The target is an ABM domain-containing protein from Bacteroidales.

Target sequence: MIRLNVFVRVNETNREKAIEAAKELTACSLKEEGCIAYDTFESSTRRDVFMICETWQNAEVLAAHEKTAHFAQYVGIIQELAEMKLEKFEF

Starting nanobody, numbered sequentially along the chain: QLQLVESGGGLVQAGGSMRLSCAASGFAGYYIMGWHRQAPGKQRELVAKIGALTTYYDDSVKGRFTISRDNTKNTVYLQMNSLKVEDTAVYYCAATLRGWEGDEYYWGQGTQVTVSS

The two are predicted to dock like this:
Amino acid sequence: MIRLNVFVRVNETNREKAIEAAKELTACSLKEEGCIAYDTFESSTRRDVFMICETWQNAEVLAAHEKTAHFAQYVGIIQELAEMKLEKFEF
Amino acid sequence: QLQLVESGGGLVQAGGSMRLSCAASGFAGYYIMGWHRQAPGKQRELVAKIGALTTYYDDSVKGRFTISRDNTKNTVYLQMNSLKVEDTAVYYCAATLRGWEGDEYYWGQGTQVTVSS
């Protein structure tokens, strides 16, 4: 299985739009085959940070996820509005 | 293992048109795609970039160049019209991530565009 932790740092001006994009991305991604877990968490101690946590069955389903229209749309929005840091683990 | 492969460069007469392509593989979806160019003896400069919300063009190419994206092929294009001798350069596809410690860049190998008078 593959775990992705996607940390997002976003200023107050862009925060609402970035979180809304993450909510939409979460809703769409949960419907994908091979999506084990997917959710968005706001940091309780840092107003400018939230995290998207993803668990995928294997590399093939993760690659398919990255080719979806909702990935291009919503990840693209977050990337333009915010700074990102990615952590990938295989288990 | 992000990989960028440019194509479409070559020789063209001034006033002509040319289309560059950049095929991306790996985790390119997390990156803002764009084109830079480097003329002989000059620094590499941003020409155009395309994101989900905005598109940017350098003032020297506005109205002449168009950047576009095909997400199904993970390919970015640069349509260059009304080419000038001053557009002669090596054109590089770039993928940029806005990271917590600054921007991260990945570059293609470049494709030569030569505009003759």
């Amino acid at each position: 299985m593959i775990r992705l932790n996607v940390f997002v740092r976003v200023n107050e001006t862009n925060r609402e739009k970035a979180i809304e994009a993450a909510k939409e991305l979460t809703a769409c991604s949960l419907k994908e085959e091979g999506c084990i877990a997917y959710d968005t968490f706001e940091s309780s101690t840092r107003r400018d940070v939230f995290m998207i946590c993803e668990t995928w069955q294997n590399a093939e389903v993760l690659a398919a996820h990255e080719k979806t229209a909702h990935f291009a749309q919503y990840v693209g929005i977050i990337q333009e509005l915010a700074e990102m840091k990615l952590e990938k683990f295989e288990f | 293992q992000l990989q960028l492969v440019e194509s479409g460069g070559g020789l063209v007469q001034a006033g002509g048109s040319m289309r560059l392509s950049c095929a991306a593989s790996g985790f390119a979806g997390y990156y803002i795609m764009g084109w830079h160019r480097q003329a002989p003896g000059k620094q590499r400069e941003l020409v155009a970039k395309i994101g989900a919300l905005t598109t940017y063009y350098d003032d020297s190419v506005k109205g002449r160049f168009t950047i576009s994206r095909d997400n199904t092929k993970n390919t970015v294009y640069l349509q260059m019209n009304s080419l000038k001798v001053e557009d002669t350069a090596v054109y590089y596809c770039a993928a940029t991530l806005r990271g917590w410690e600054g921007d991260e860049y990945y570059w293609g190998q470049g494709t030569q565009v030569t505009v003759s008078s």

Every structure and effect described here comes from computational prediction, not measurement.

## Mutant 1: positions 51 and 99

Changing the binder from G to Y at position 51 and G to E at position 99 is predicted to reduce affinity. Originally, G51 in CDR2 has no steady contact, and G99 in CDR3 only grazes target E83 and M84. The mutant cannot be placed reliably, and either replacement could be responsible. The starting design remains the baseline.

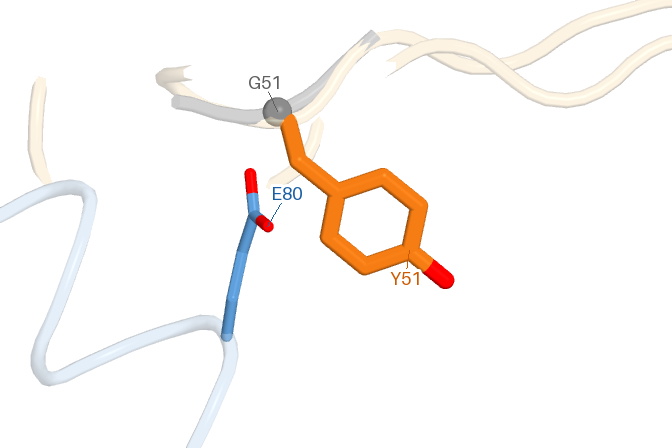
G to Y at position 51 is overlaid on the earlier pose near target E80, with the old side chain gray, the new one orange and target residues blue. These views use one predicted model apiece and draw its polar contacts as dashes; a bond that most other predictions lack is treated as absent in the text.

## Mutant 2: positions 30 and 97

With Y to F at position 30 and L to R at position 97, binding is presumably maintained. In CDR1, F30 keeps target F71, V75 and M84 but loses L86 and a backbone hydrogen bond to Q79. In CDR3, position 97 trades target M84 for Q79, and the pose shifts. Neither replacement is kept.

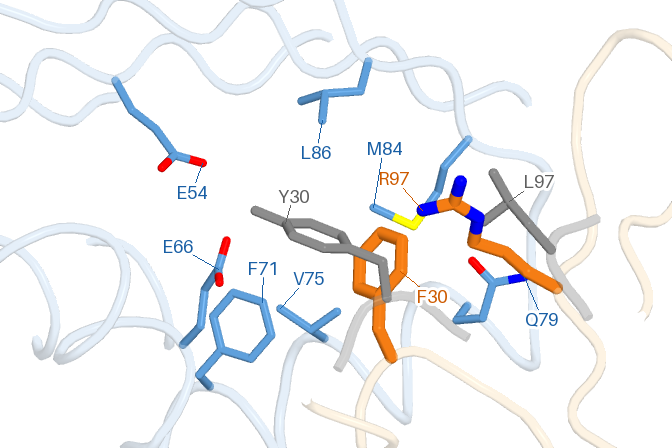
Y to F at position 30 and L to R at position 97, with target F71, V75, Q79, M84 and L86.

## Mutant 3: positions 52 and 100

A to R at position 52 with W to E at position 100 presumably makes binding inferior to the baseline. Binder W100 lies against target strand residues F7, R9, V49, E83, M84 and K85, whereas E100 retains only K85. Binder R52 gains packing on the target helix at Q73, G76 and I77, but the pose shifts and binder R98 loses its backbone bond to target M84. Losing the aromatic ring is a plausible cause, though it is not isolated.

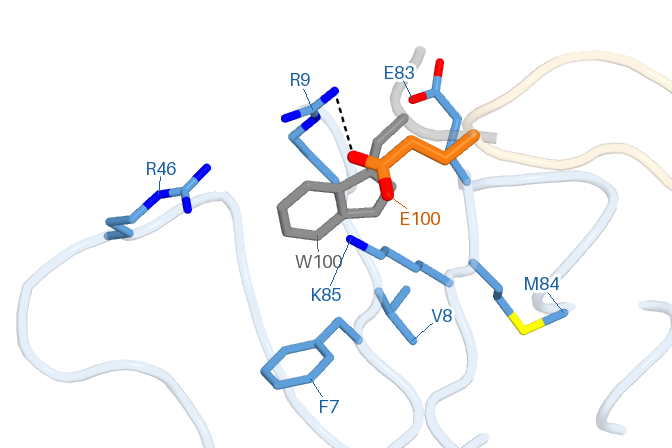
W to E at position 100, with target F7, R9, E83, M84 and K85.

## Mutant 4: position 101

Modeling suggests that the binder retains its affinity upon E to D at position 101. Neither acidic side chain touches the target steadily, and the baseline stands.

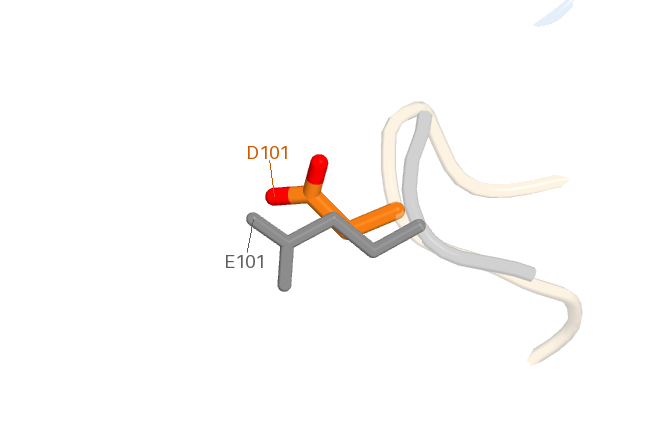
E to D at position 101, with no target residue close enough to draw.

## Mutant 5: position 53

The short version for L to H at position 53: likely no change in binding. Leucine brushes target I77, while histidine rests on neighboring G76. This apparently even trade is not kept.

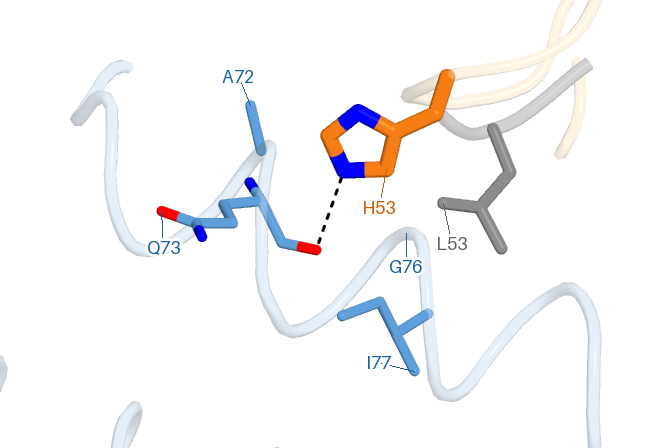
L to H at position 53, overlaid on the new pose near target G76 and I77.

## Mutant 6: position 53

L to K at position 53 is predicted to be affinity-neutral. Lysine only skims target A72, G76 and I77, with no acidic partner for its charge. Binder A52 picks up target V75, but the baseline stays.

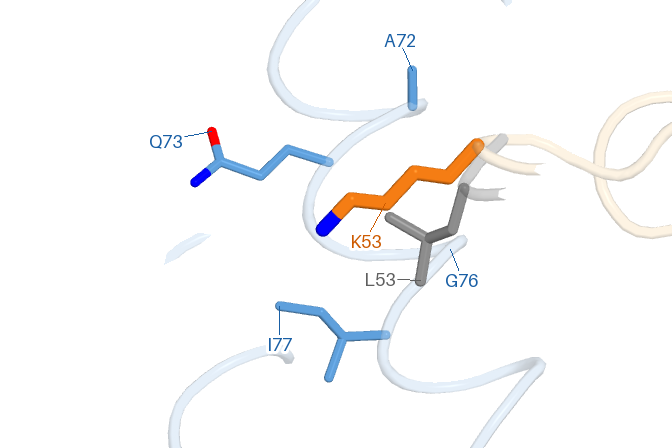
L to K at position 53, overlaid on the new pose near target A72, G76 and I77.

## Mutant 7: position 98

With R to T at position 98, binding is presumably maintained. Threonine gives up arginine's packing on target E83 and its hydrogen bond to the E80 backbone, but preserves the backbone-to-backbone bond with M84. New packing elsewhere, on target V8, V75 and K85, may compensate. The baseline keeps arginine.

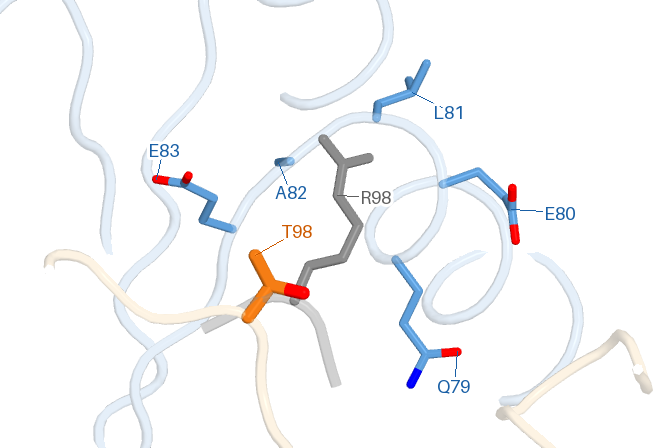
R to T at position 98, with target Q79 through E83.

## Mutant 8: positions 52 and 100

A to W at position 52 with W to Q at position 100 presumably leaves binding far inferior to the baseline. No dependable pose emerges. Glutamine probably cannot cover the target strands as tryptophan does, although added bulk at position 52, where alanine just reaches target G76, may also hurt.

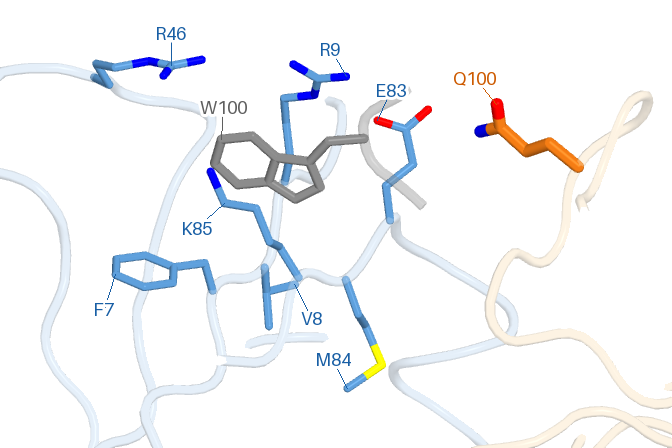
W to Q at position 100, overlaid on the earlier pose near target F7, R9, M84 and K85.

## Mutant 9: position 98

Modeling suggests that the binder loses affinity upon R to I at position 98. Arginine contacts target E80, E83 and M84, while the mutant's placement is uncertain. Threonine is tolerated despite also being uncharged and branched, so the trouble may be a wholly nonpolar side chain beside acidic residues.

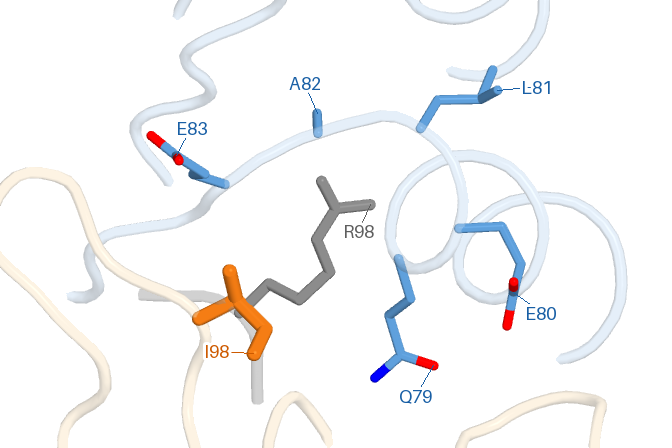
R to I at position 98, with target Q79 through E83.

## Mutant 10: position 97

The short version for L to R at position 97: likely better binding. Contact moves from target M84 to Q79, a polar neighbor that may suit arginine. Binder R98 gains a salt bridge with target E83, while binder Y30 loses target L86 and its backbone bond to Q79. This becomes the baseline.

Mutant 2 carries the same replacement without a gain, which suggests that phenylalanine at position 30 cancels the benefit.

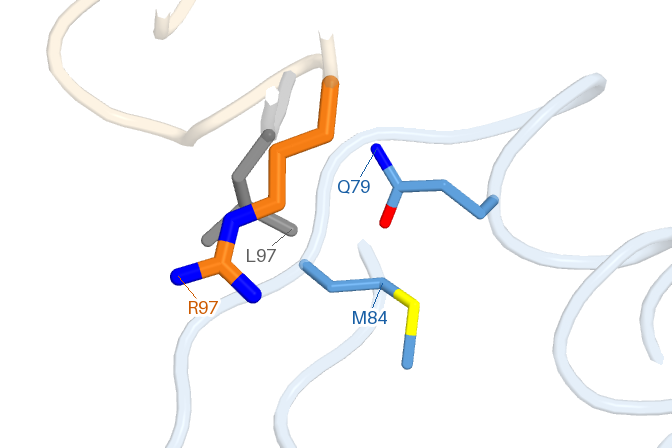
L to R at position 97, with target Q79 and M84.

## Mutant 11: positions 98 and 105

R to K at position 98 with Y to T at position 105 is predicted to enhance affinity. Lysine loses the salt bridge to target E83 but still lies against it, and adds packing on E80 and a hydrogen bond to that residue's backbone. Its own backbone stays bonded to target Q79 and M84. Binder W100 gains target V8, while binder Y30 loses target V75.

Position 105 has no steady contact before or after, but could act indirectly, so the credit belongs to the pair. Both enter the baseline.

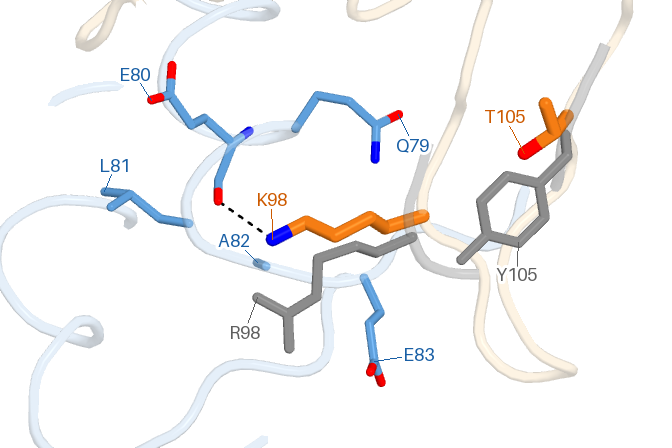
R to K at position 98 and Y to T at position 105, with target Q79 through E83.

## Mutant 12: positions 29 and 100

With G to L at position 29 and W to S at position 100, binding is presumably much reduced. No reliable pose is found. Serine is too small to reproduce tryptophan's broad contact with the strands, a likely cause. Leucine might also crowd target E66 and F71, which glycine only brushes.

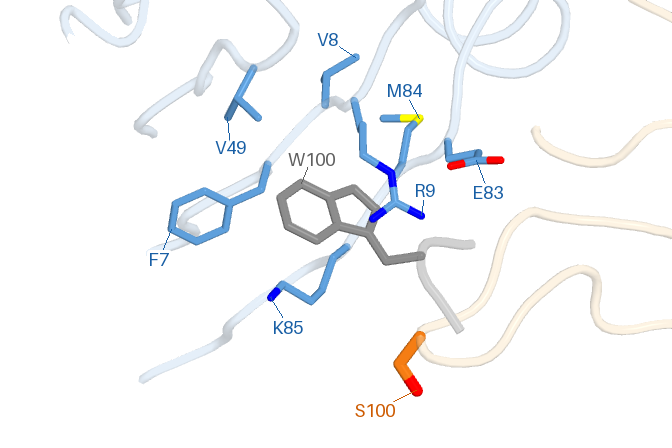
W to S at position 100, overlaid on the earlier pose near target F7, R9, V49 and M84.

## Mutant 13: positions 97 and 98

R to H at position 97 with K to I at position 98 presumably makes binding far inferior to the baseline. The old pair engages target Q79, E80, E83 and M84, and the new pair has no trustworthy placement. Removing two positive charges beside an acidic patch may explain the loss, and isoleucine cannot supply lysine's side-chain hydrogen bond.

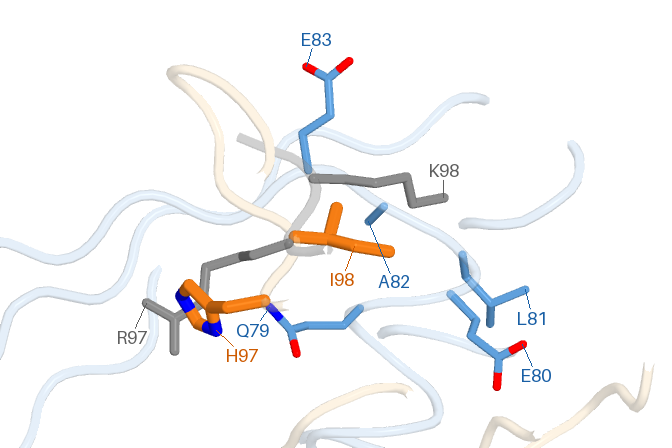
R to H at position 97 and K to I at position 98, with target Q79 through E83.

## Mutant 14: positions 54 and 101

Modeling suggests that affinity is retained upon T to S at position 54 and E to D at position 101. Serine preserves the hydroxyl and, like threonine, bonds to target E80 through both side chain and backbone. Position 101 still lacks a steady partner. Neither replacement is kept.

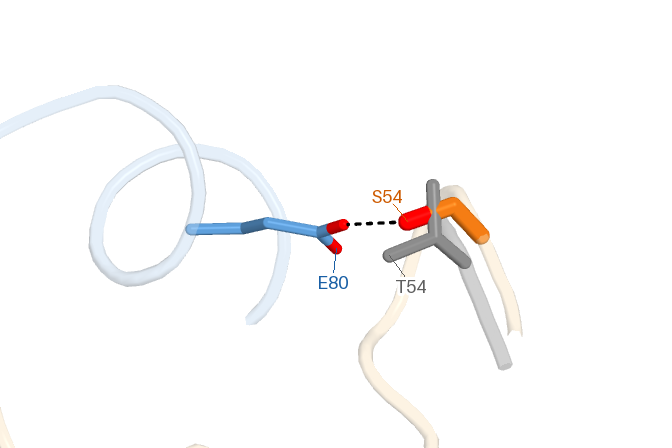
T to S at position 54, with target E80.

## Mutant 15: position 100

The short version for W to F at position 100: likely no change in binding. Phenylalanine loses target V49 and the hydrogen bond to the E83 backbone, yet covers F7, V8, R9, E83, M84 and K85. An aromatic face therefore seems to matter more than that bond. Tryptophan stays in the baseline.

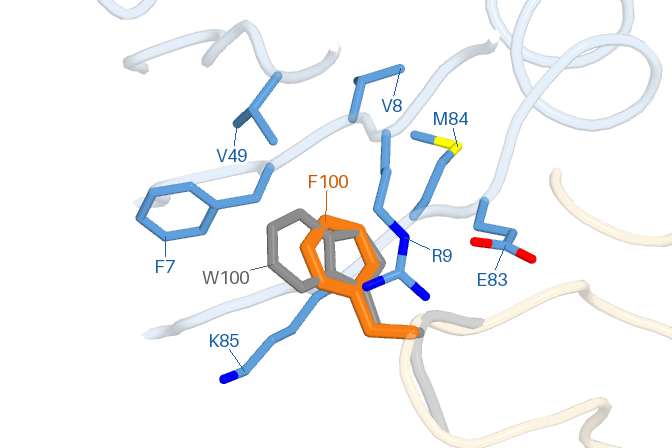
W to F at position 100, with target F7, R9, V49, E83 and M84.

## Mutant 16: positions 53 and 99

L to I at position 53 with G to T at position 99 is predicted to enhance affinity. By now, binder L53 sits against target I77, E80 and L81, with its backbone bonded to E80, and isoleucine does the same. Threonine, like glycine, only grazes target E83 and M84. The contacts do not explain the gain. Both replacements join the baseline.

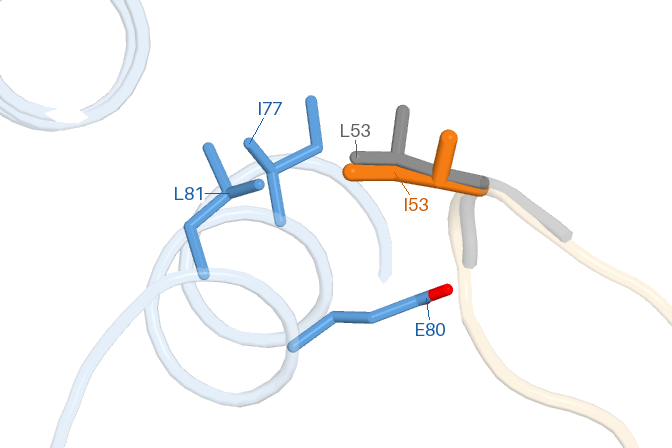
L to I at position 53, with target I77, E80 and L81.

## Mutant 17: position 51

With G to E at position 51, binding is presumably much reduced. Glycine lightly touches target E80, and the mutant finds no convincing pose. Charge repulsion is plausible, but tyrosine here also accompanies a loss in mutant 1, so there may simply be little room.

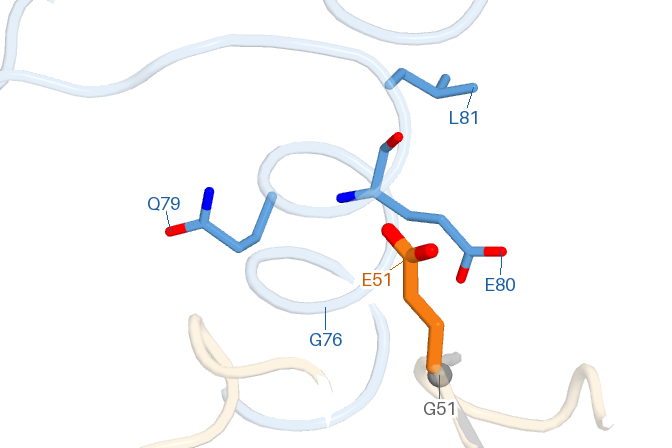
G to E at position 51, overlaid on the earlier pose near target G76, Q79, E80 and L81.

## What the target wants

The best design is mutant 16, which carries I53, R97, K98, T99 and T105. It is predicted to bind far better than the start, with moderate confidence in its modeled interface.

Final sequence: QLQLVESGGGLVQAGGSMRLSCAASGFAGYYIMGWHRQAPGKQRELVAKIGAITTYYDDSVKGRFTISRDNTKNTVYLQMNSLKVEDTAVYYCAATRKTWEGDETYWGQGTQVTVSS

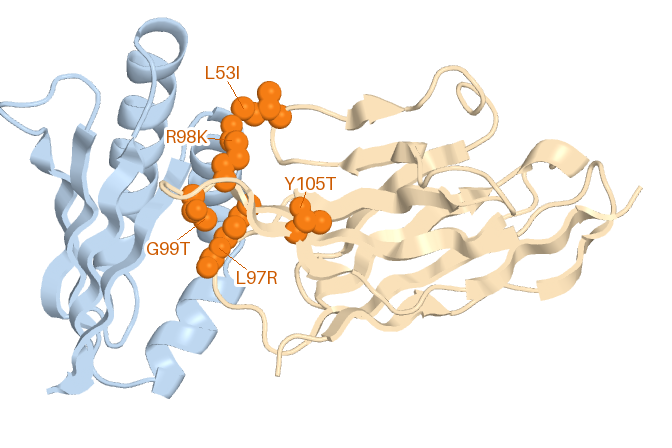
The final complex, with the target pale blue, the binder pale orange and side chains that differ from the start as orange spheres.

In CDR3, the predictions favor an aromatic residue at position 100 against the target strands, arginine at 97 beside target Q79, and a polar residue at 98 whose backbone pairs with target M84. Lysine does best there, tested together with threonine at 105.

Along the target helix, they favor keeping binder Y30, a hydroxyl at position 54 for target E80, and isoleucine at 53 against target I77 and L81, tested together with threonine at 99.

They argue against bulky or acidic replacements for glycine at position 51 and against isoleucine at 98. Nonaromatic polar residues at 100 also look unfavorable, although each is tested alongside another replacement.